Target, bacteriophage MAV1 excisase: MSKNEIDFKLIAKYYEILFYWSFINFRREEELIKTLTTNGYEVKRSNIKQDGIFKIDLIVFNNSNKYHVQIKNQISNLKTEEELKFKSFSNKINFIPLLAFKNKNQWKFISLISQGEIKLF

Starting nanobody binder, numbered sequentially along the chain: EVQLVESGGGLVQPGGSLRLSCAASGFDFEFYYMSWVRQAPGKGLEWIGRINFAGGTLYNPSLKSLVTISRDNSKNTLYLQMNSLRAEDTATYYCARPANDYGNYDYWGQGTTVTVSS

Structure prediction before any mutation:
Amino acid sequence: MSKNEIDFKLIAKYYEILFYWSFINFRREEELIKTLTTNGYEVKRSNIKQDGIFKIDLIVFNNSNKYHVQIKNQISNLKTEEELKFKSFSNKINFIPLLAFKNKNQWKFISLISQGEIKLF
Amino acid sequence: EVQLVESGGGLVQPGGSLRLSCAASGFDFEFYYMSWVRQAPGKGLEWIGRINFAGGTLYNPSLKSLVTISRDNSKNTLYLQMNSLRAEDTATYYCARPANDYGNYDYWGQGTTVTVSS
């Protein structure tokens, strides 16, 4: 009988990639928080999560508006179920659901309510 | 300025197929939802469907088997594929940019007319 082997070098390499991307995502989130704060927003990290459907990364306020922000690495990663459930959740409590992503080194925001690009700063 | 220009309408026989195009300009098309709406002669507006910026579609249930909405963001173009056309599909077809998720649109094309007739 052949023996199953765990190639610990491959496992260790995968963990290095996961830690690297976790750190890169953390740094990107920190950049956005700093930029929003500098532009007059109050920003809080969010623990709101619907398992396997959507996650809210930031809660963002100014005097006029309340936003739920989901940060995406790729604009094409939005599934229809995720879109509809994120929108429904946020809208029920009067938060505007936004997707945030970097495009050509600039932060872009898409509102799921106005169904297009909006400018926060 | 925002412009939406439909094309591809014309006369088609029952059972035929037709693909409509909507050329978009004056905005960052790839970051917007888009919709197709039609109006049959003497009738009100009928929503066909919408496509989000990622290509996710929702359709009017009564038309879902007949239509497919797609987009090519590199060409700033929205498409409507229609199959198995019937006389009741005779209408002016509009592309429109949603302003909200309630069926409000801030920009409309001029429309393209499709006539399904023997």

All structures and changes in binding described here are computed predictions, and none has been confirmed by measurement.

## Mutant 1

What happens when the binder's CDR1 loop receives Y to K at position 32 and Y to I at position 33?

Result: Predicted affinity decreases sharply, and the starting nanobody remains the best design so far. Its Y32 rests against target G116 and E117, while its Y33 hydrogen-bonds to target E83 and pairs backbones with target Q115. The mutant cannot be placed reliably on the target. Losing the rings may be the cause, but their effects cannot be separated.

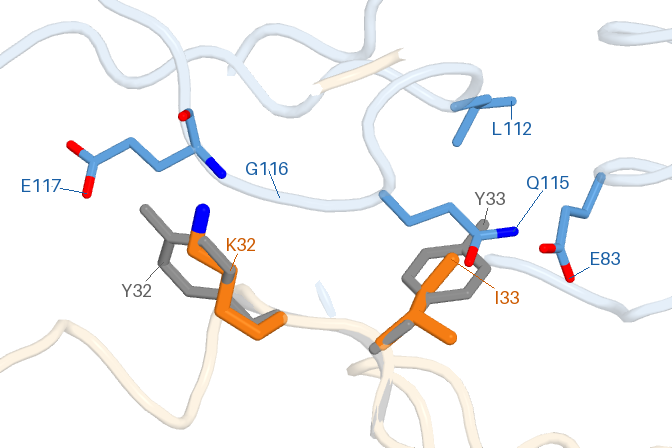
Y to K at position 32 and Y to I at position 33, laid onto the earlier pose near target E83, Q115 and E117, with old side chains gray, new ones orange and target residues blue. Here and below, any dashes link polar atoms that lie close in one sampled model; the text counts only contacts that most of the models share.

## Mutant 2

How does CDR1 respond to E to F at position 30 and Y to W at position 32?

Result: The pair is predicted to be neutral and is not kept. Binder F30 lies against target I75, which the glutamate only grazed, while binder F31 loses that contact and gains a backbone hydrogen bond to target E117. Binder W32 still meets target G116 but leaves E117. These gains and losses may cancel.

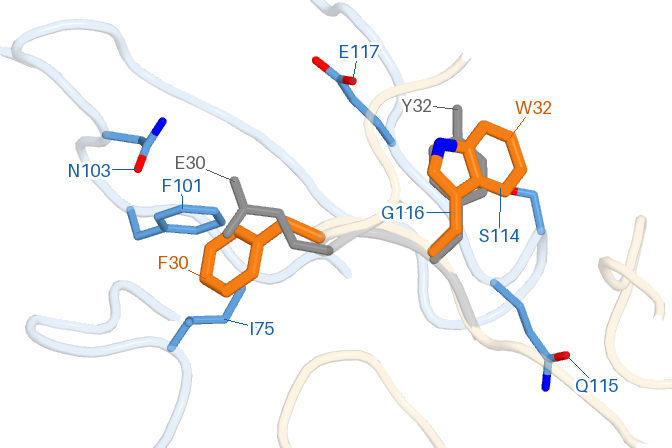
E to F at position 30 and Y to W at position 32, with target I75, G116 and E117.

## Mutant 3

What follows from A to W at position 54 in CDR2 and D to E at position 101 in CDR3?

Result: This is a far poorer predicted binder. Originally, binder A54 sits against target S76, and binder D101 forms a salt bridge with target K87. No dependable model of the new complex emerges. Both replacements are larger, so either could disturb a close fit.

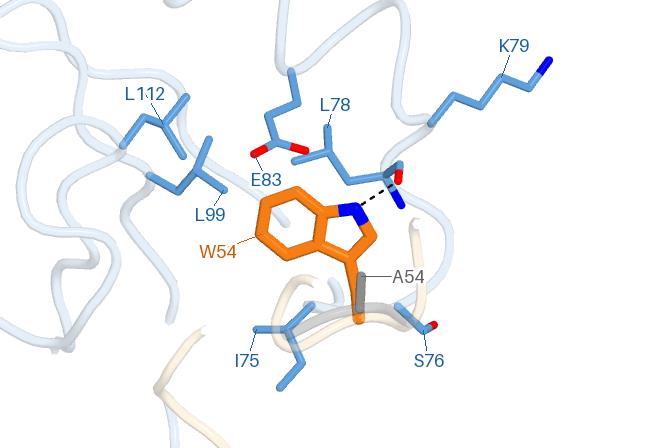
A to W at position 54, with target I75, S76 and L78.

## Mutant 4

How do Y to Q at position 32 and Y to L at position 33 fare in CDR1?

Result: The mutant comes out far behind in the prediction, with its placement uncertain. Glutamine offers no ring to lay over target G116 and E117, and leucine has no hydroxyl for target E83. Either loss could matter.

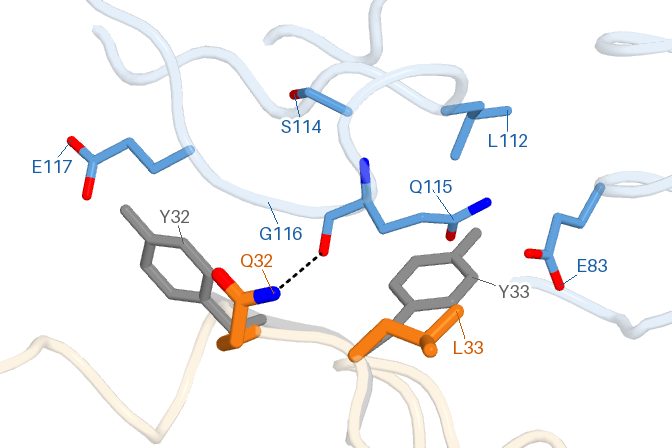
Y to Q at position 32 and Y to L at position 33, with target E83, G116 and E117.

## Mutant 5

What about F to P at position 31 with Y to R at position 33, both in CDR1?

Result: The pair is predicted to be strongly deleterious, and its contacts cannot be assigned. Binder F31 normally covers a broad target patch that includes hydrophobic I75, F101 and I110. Proline would cover less and constrain the loop. Arginine might attract target E83, but lacks the tyrosine ring that lies against it.

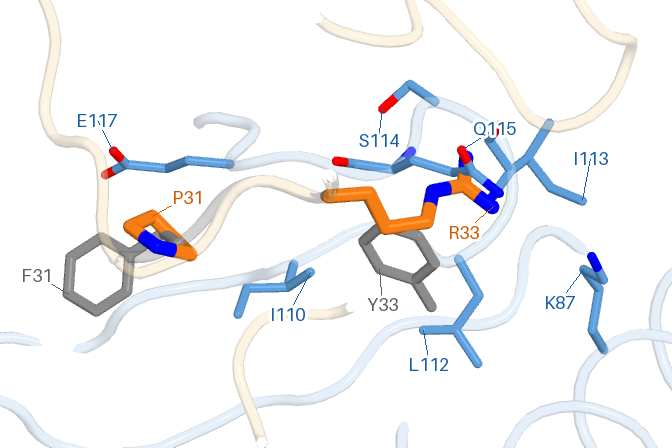
F to P at position 31 and Y to R at position 33, laid onto the earlier pose near target I110, Q115 and E117.

## Mutant 6

What does E to D at position 30 do in CDR1?

Result: Predicted affinity is about unchanged, and the replacement is not kept. Both acids only brush target I75, so shortening this side chain probably matters little. Binder F31 gains a backbone hydrogen bond to target E117 without evident benefit.

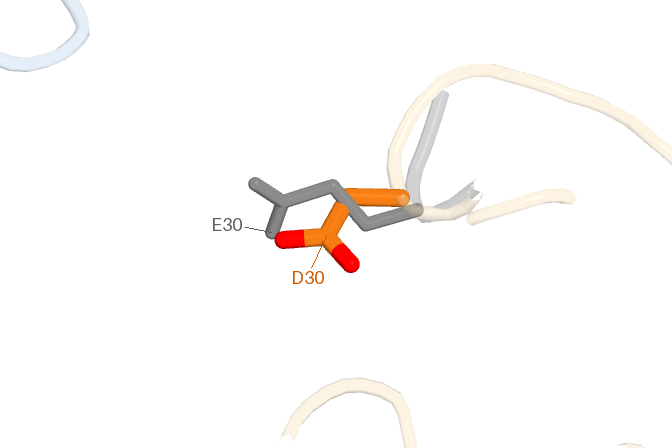
E to D at position 30, with no target residue close enough to draw.

## Mutant 7

How does CDR2 take R to P at position 50?

Result: Predicted affinity decreases steeply, and no trustworthy bound structure is found. Binder R50 forms a salt bridge with target E83, which proline cannot do. Proline also removes a backbone hydrogen-bond donor, so the cost may come from lost charge, altered local structure or both.

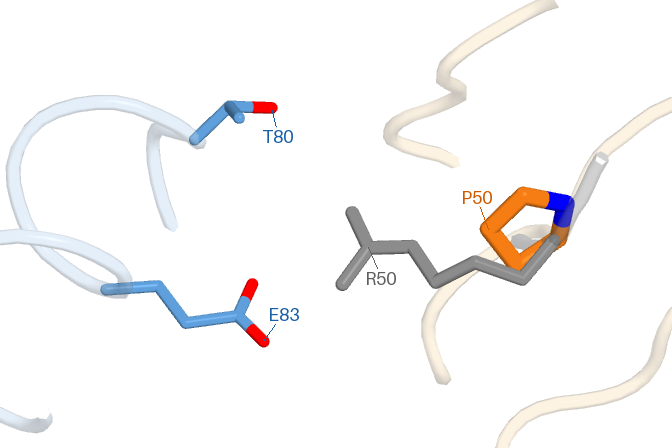
R to P at position 50, with target T80 and E83.

## Mutant 8

What comes of N to R at position 100 and D to S at position 101 in CDR3?

Result: The mutant is a much poorer predicted binder, with no reliable placement. Binder N100 only skims target I113, S114 and Q115, while binder D101 pairs with target K87. Removing an acid and adding a base plausibly suits that positively charged lysine poorly.

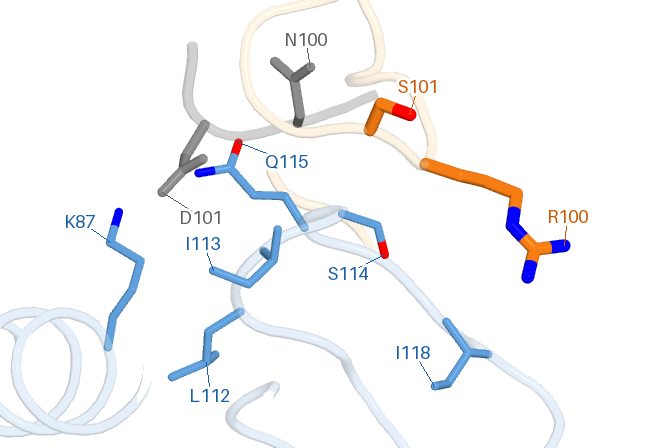
N to R at position 100 and D to S at position 101, laid onto the earlier pose near target K87, I113 and Q115.

## Mutant 9

What is the effect of N to D at position 100 in CDR3?

Result: Predicted affinity increases, and this becomes the best design so far. Aspartate skims target I113, S114 and Q115 just as asparagine does, so the contacts do not explain the gain. One possibility is that it adds a longer-range attraction to target K87 with little change in shape.

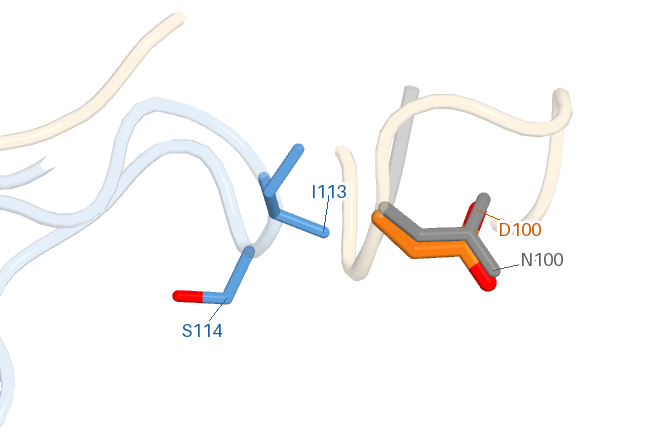
N to D at position 100, with target I113 and S114.

## Mutant 10

With binder D100 carried forward, how do N to T at position 52 and L to P at position 58 fare in CDR2?

Result: They come out far behind in the prediction. Binder T52 keeps the hydrogen bond to target E83 but no longer fits against it, and binder P58 leaves target L84. The salt bridge from binder R50 to target E83 also disappears. A new one from binder D28 to target K108 apparently cannot compensate.

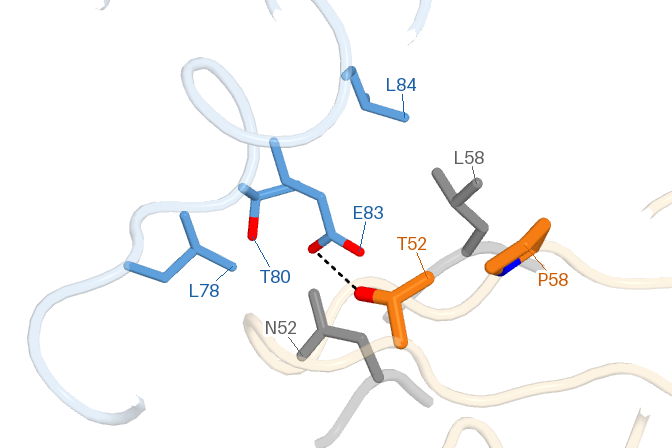
N to T at position 52 and L to P at position 58, with target E83 and L84.

## Mutant 11

What happens with F to D at position 31 in CDR1 and A to S at position 54 in CDR2?

Result: Predicted affinity falls greatly, leaving the bound arrangement unclear. Binder F31 touches target I75, F101 and I110, and binder A54 touches target S76 and L78. Putting a charged aspartate against hydrophobic residues is probably costly, though the serine may contribute.

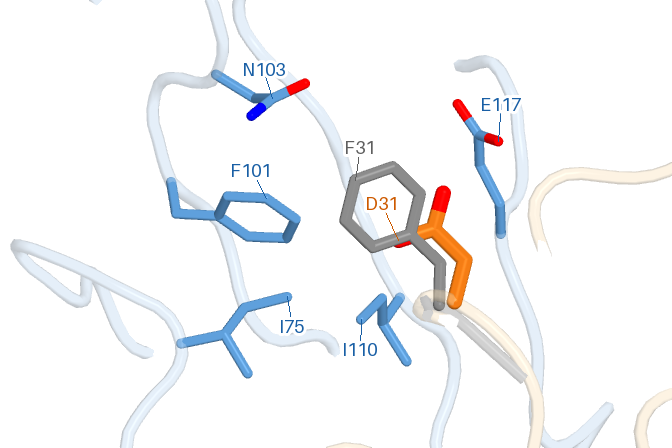
F to D at position 31, laid onto the earlier pose near target I75, F101 and I110.

## Mutant 12

How does CDR1 handle Y to G at position 32 and Y to H at position 33?

Result: The pair is predicted to be highly deleterious and yields no convincing complex. Glycine leaves no side chain to meet target G116 and E117 and may loosen the loop. Histidine is aromatic but shorter than tyrosine, so it may not reach target E83.

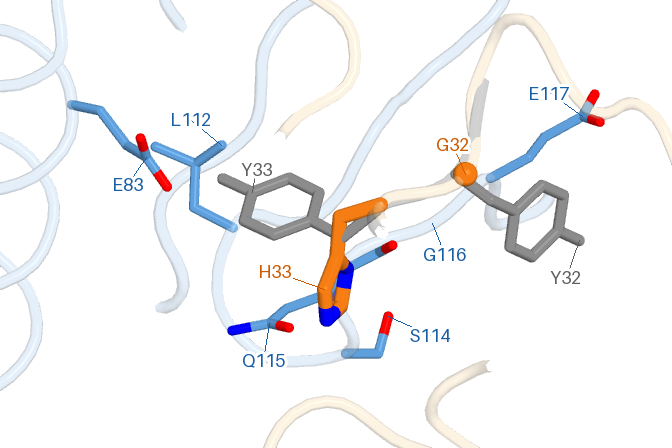
Y to G at position 32 and Y to H at position 33, laid onto the earlier pose near target E83, G116 and E117.

## Mutant 13

What do Y to L at position 33 in CDR1 and R to E at position 50 in CDR2 do together?

Result: They make a far poorer predicted binder whose contacts are uncertain. Both original residues engage target E83. Leucine cannot supply the side-chain hydrogen bond, and glutamate would probably turn the salt bridge into a repulsion.

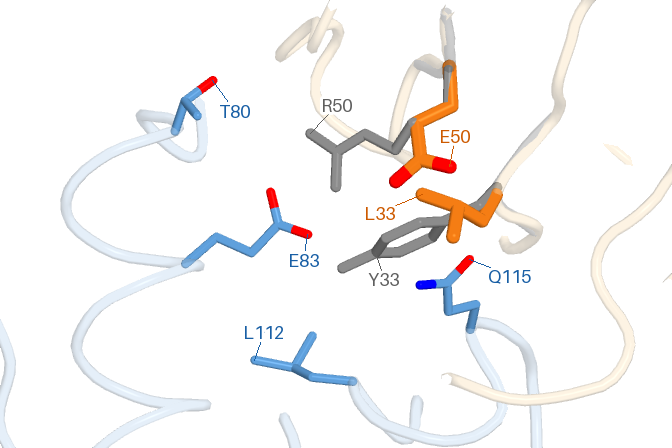
Y to L at position 33 and R to E at position 50, laid onto the earlier pose near target E83 and Q115.

## Mutant 14

What follows from Y to T at position 32 in CDR1 and Y to L at position 102 in CDR3?

Result: Predicted affinity decreases. Where binder Y32 lies against target G116 and E117, threonine only grazes target Q115 and G116. Binder position 102 loses a faint contact with target N91. The first loss looks more important, but neither is tested alone.

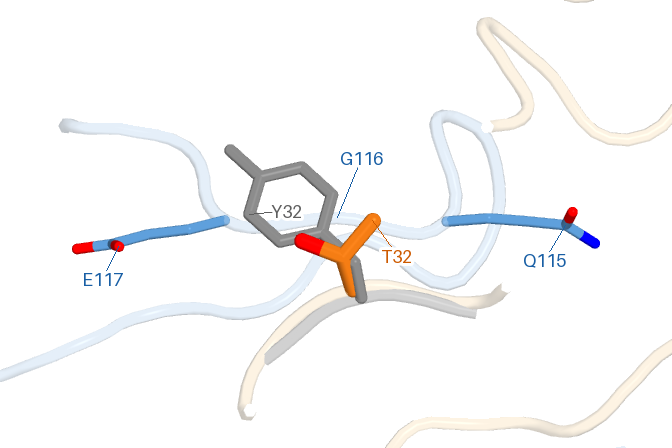
Y to T at position 32, with target Q115, G116 and E117.

## Mutant 15

How does F to M at position 31 fare in CDR1?

Result: It comes out about level in the prediction and is not kept. Methionine retains target F101, I110 and E117, trades target I75 and N103 for K108, and adds a backbone hydrogen bond to target E117. A flexible hydrophobic chain apparently can stand in for the ring.

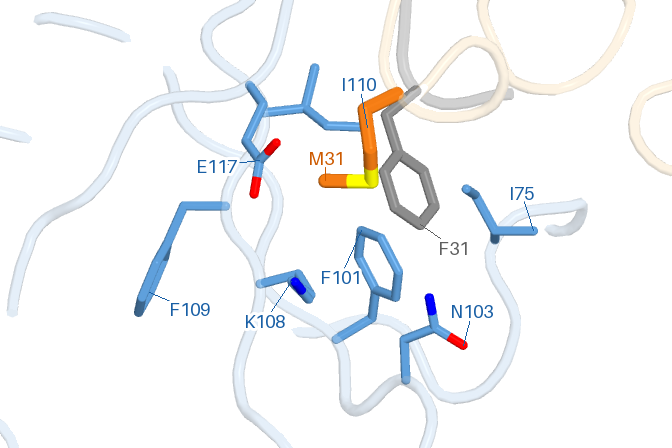
F to M at position 31, with target F101, K108, I110 and E117.

## Mutant 16

What comes of L to I at position 58 in CDR2 and A to L at position 99 in CDR3?

Result: The mutant is a better predicted binder and becomes the best design so far. Binder I58 keeps the hydrophobic contact with target L84, and binder L99 brushes target I113 as well as S114. Meanwhile, binder P98 loses its contact with target Q115, and binder D101 its backbone hydrogen bond to target I113. The contacts offer no clear explanation, and neither replacement can take sole credit.

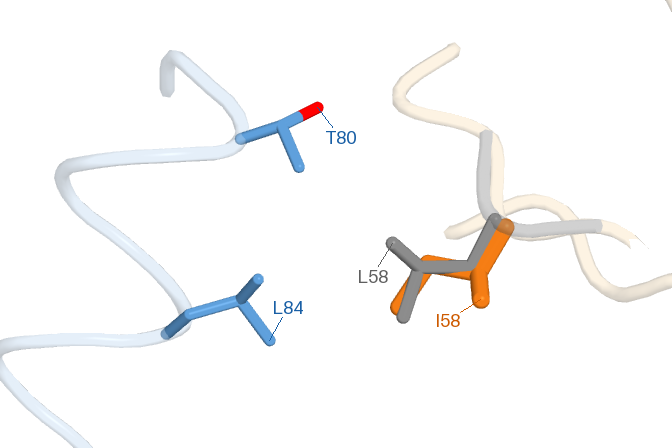
L to I at position 58, with target T80 and L84.

## Mutant 17

With both replacements carried forward, what does L to F at position 99 do in the binder's CDR3?

Result: It comes out behind in the prediction. Phenylalanine grazes target S114 but no longer I113. The contacts lost in the previous mutant return, and binder D101 settles against target K87, so the contacts do not explain the decline. The ring may simply fit this loop less well than leucine.

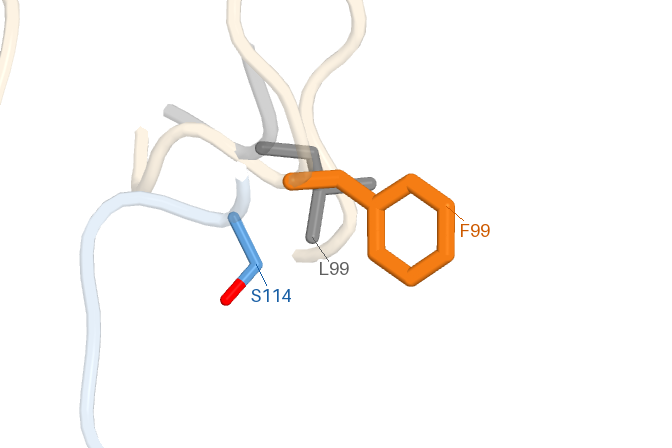
L to F at binder position 99, with target S114.

## Mutant 18

How does CDR3 respond to D to E at position 100?

Result: Predicted affinity decreases sharply, and the binder cannot be positioned with confidence. Aspartate's light contacts with target I113 and Q115 do not account for so large an effect. Since the charge is unchanged and asparagine is tolerated here, glutamate's extra length may be the problem.

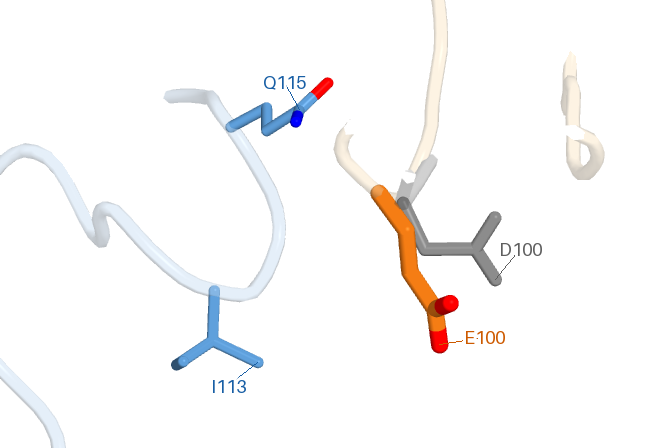
D to E at position 100, with target I113 and Q115.

## Mutant 19

What is the effect of F to S at position 53 in CDR2?

Result: It is predicted to be strongly deleterious. Binder F53 nestles among target I75, L78, L99 and I110, whereas serine reaches only I75. Binder N52 also loses its close fit against target E83. A small polar side chain probably leaves too much of this hydrophobic patch uncovered.

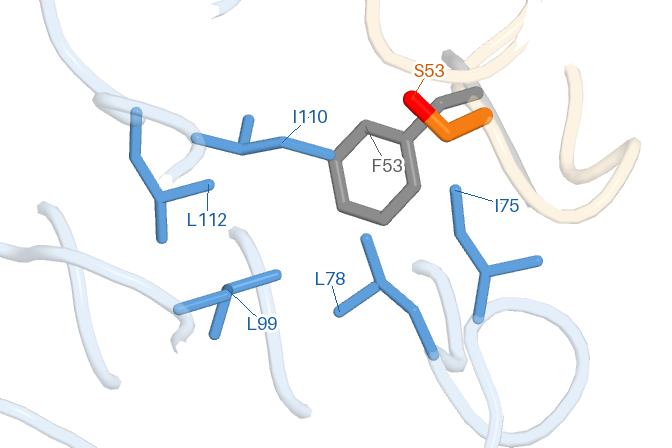
F to S at position 53, with target I75, L78, L99 and I110.

## What the predictions favor

The best design overall is mutant 16: EVQLVESGGGLVQPGGSLRLSCAASGFDFEFYYMSWVRQAPGKGLEWIGRINFAGGTIYNPSLKSLVTISRDNSKNTLYLQMNSLRAEDTATYYCARPLDDYGNYDYWGQGTTVTVSS

It carries L to I at position 58, A to L at position 99 and N to D at position 100. It is a far better predicted binder than the starting nanobody, and its interface is modelled with moderate confidence.

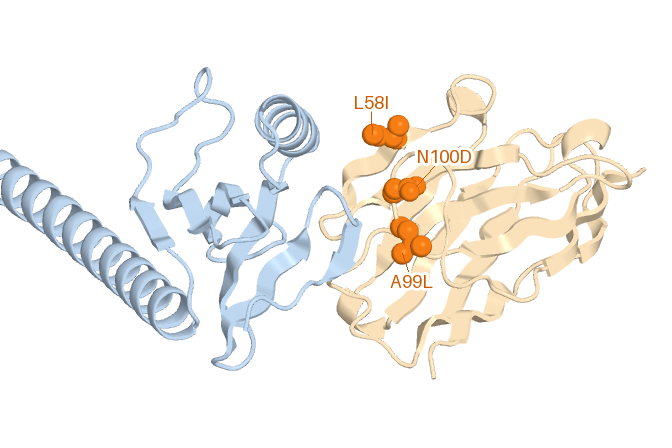
The whole final complex, with the target pale blue, the binder pale orange and side chains that differ from the start as orange spheres.

The predictions favor large hydrophobic side chains against the target patch around I75 and I110: F at binder position 53, and F or M at position 31. Around target E83, they favor hydrogen bonds from binder Y33 and N52 and a positive charge from binder R50, although only R50 is replaced alone.

Elsewhere on the binder, they appear to favor an aromatic ring at position 32 over target G116, aspartate at position 101 opposite target K87, and another aspartate at position 100. Binder I58, against target L84, is favored together with binder L99.

On the binder, the predictions argue against proline at position 50, serine at 53, phenylalanine at 99 and glutamate at 100. Less directly, the paired replacements warn against losing Y33 or D101, or putting aspartate or proline at position 31.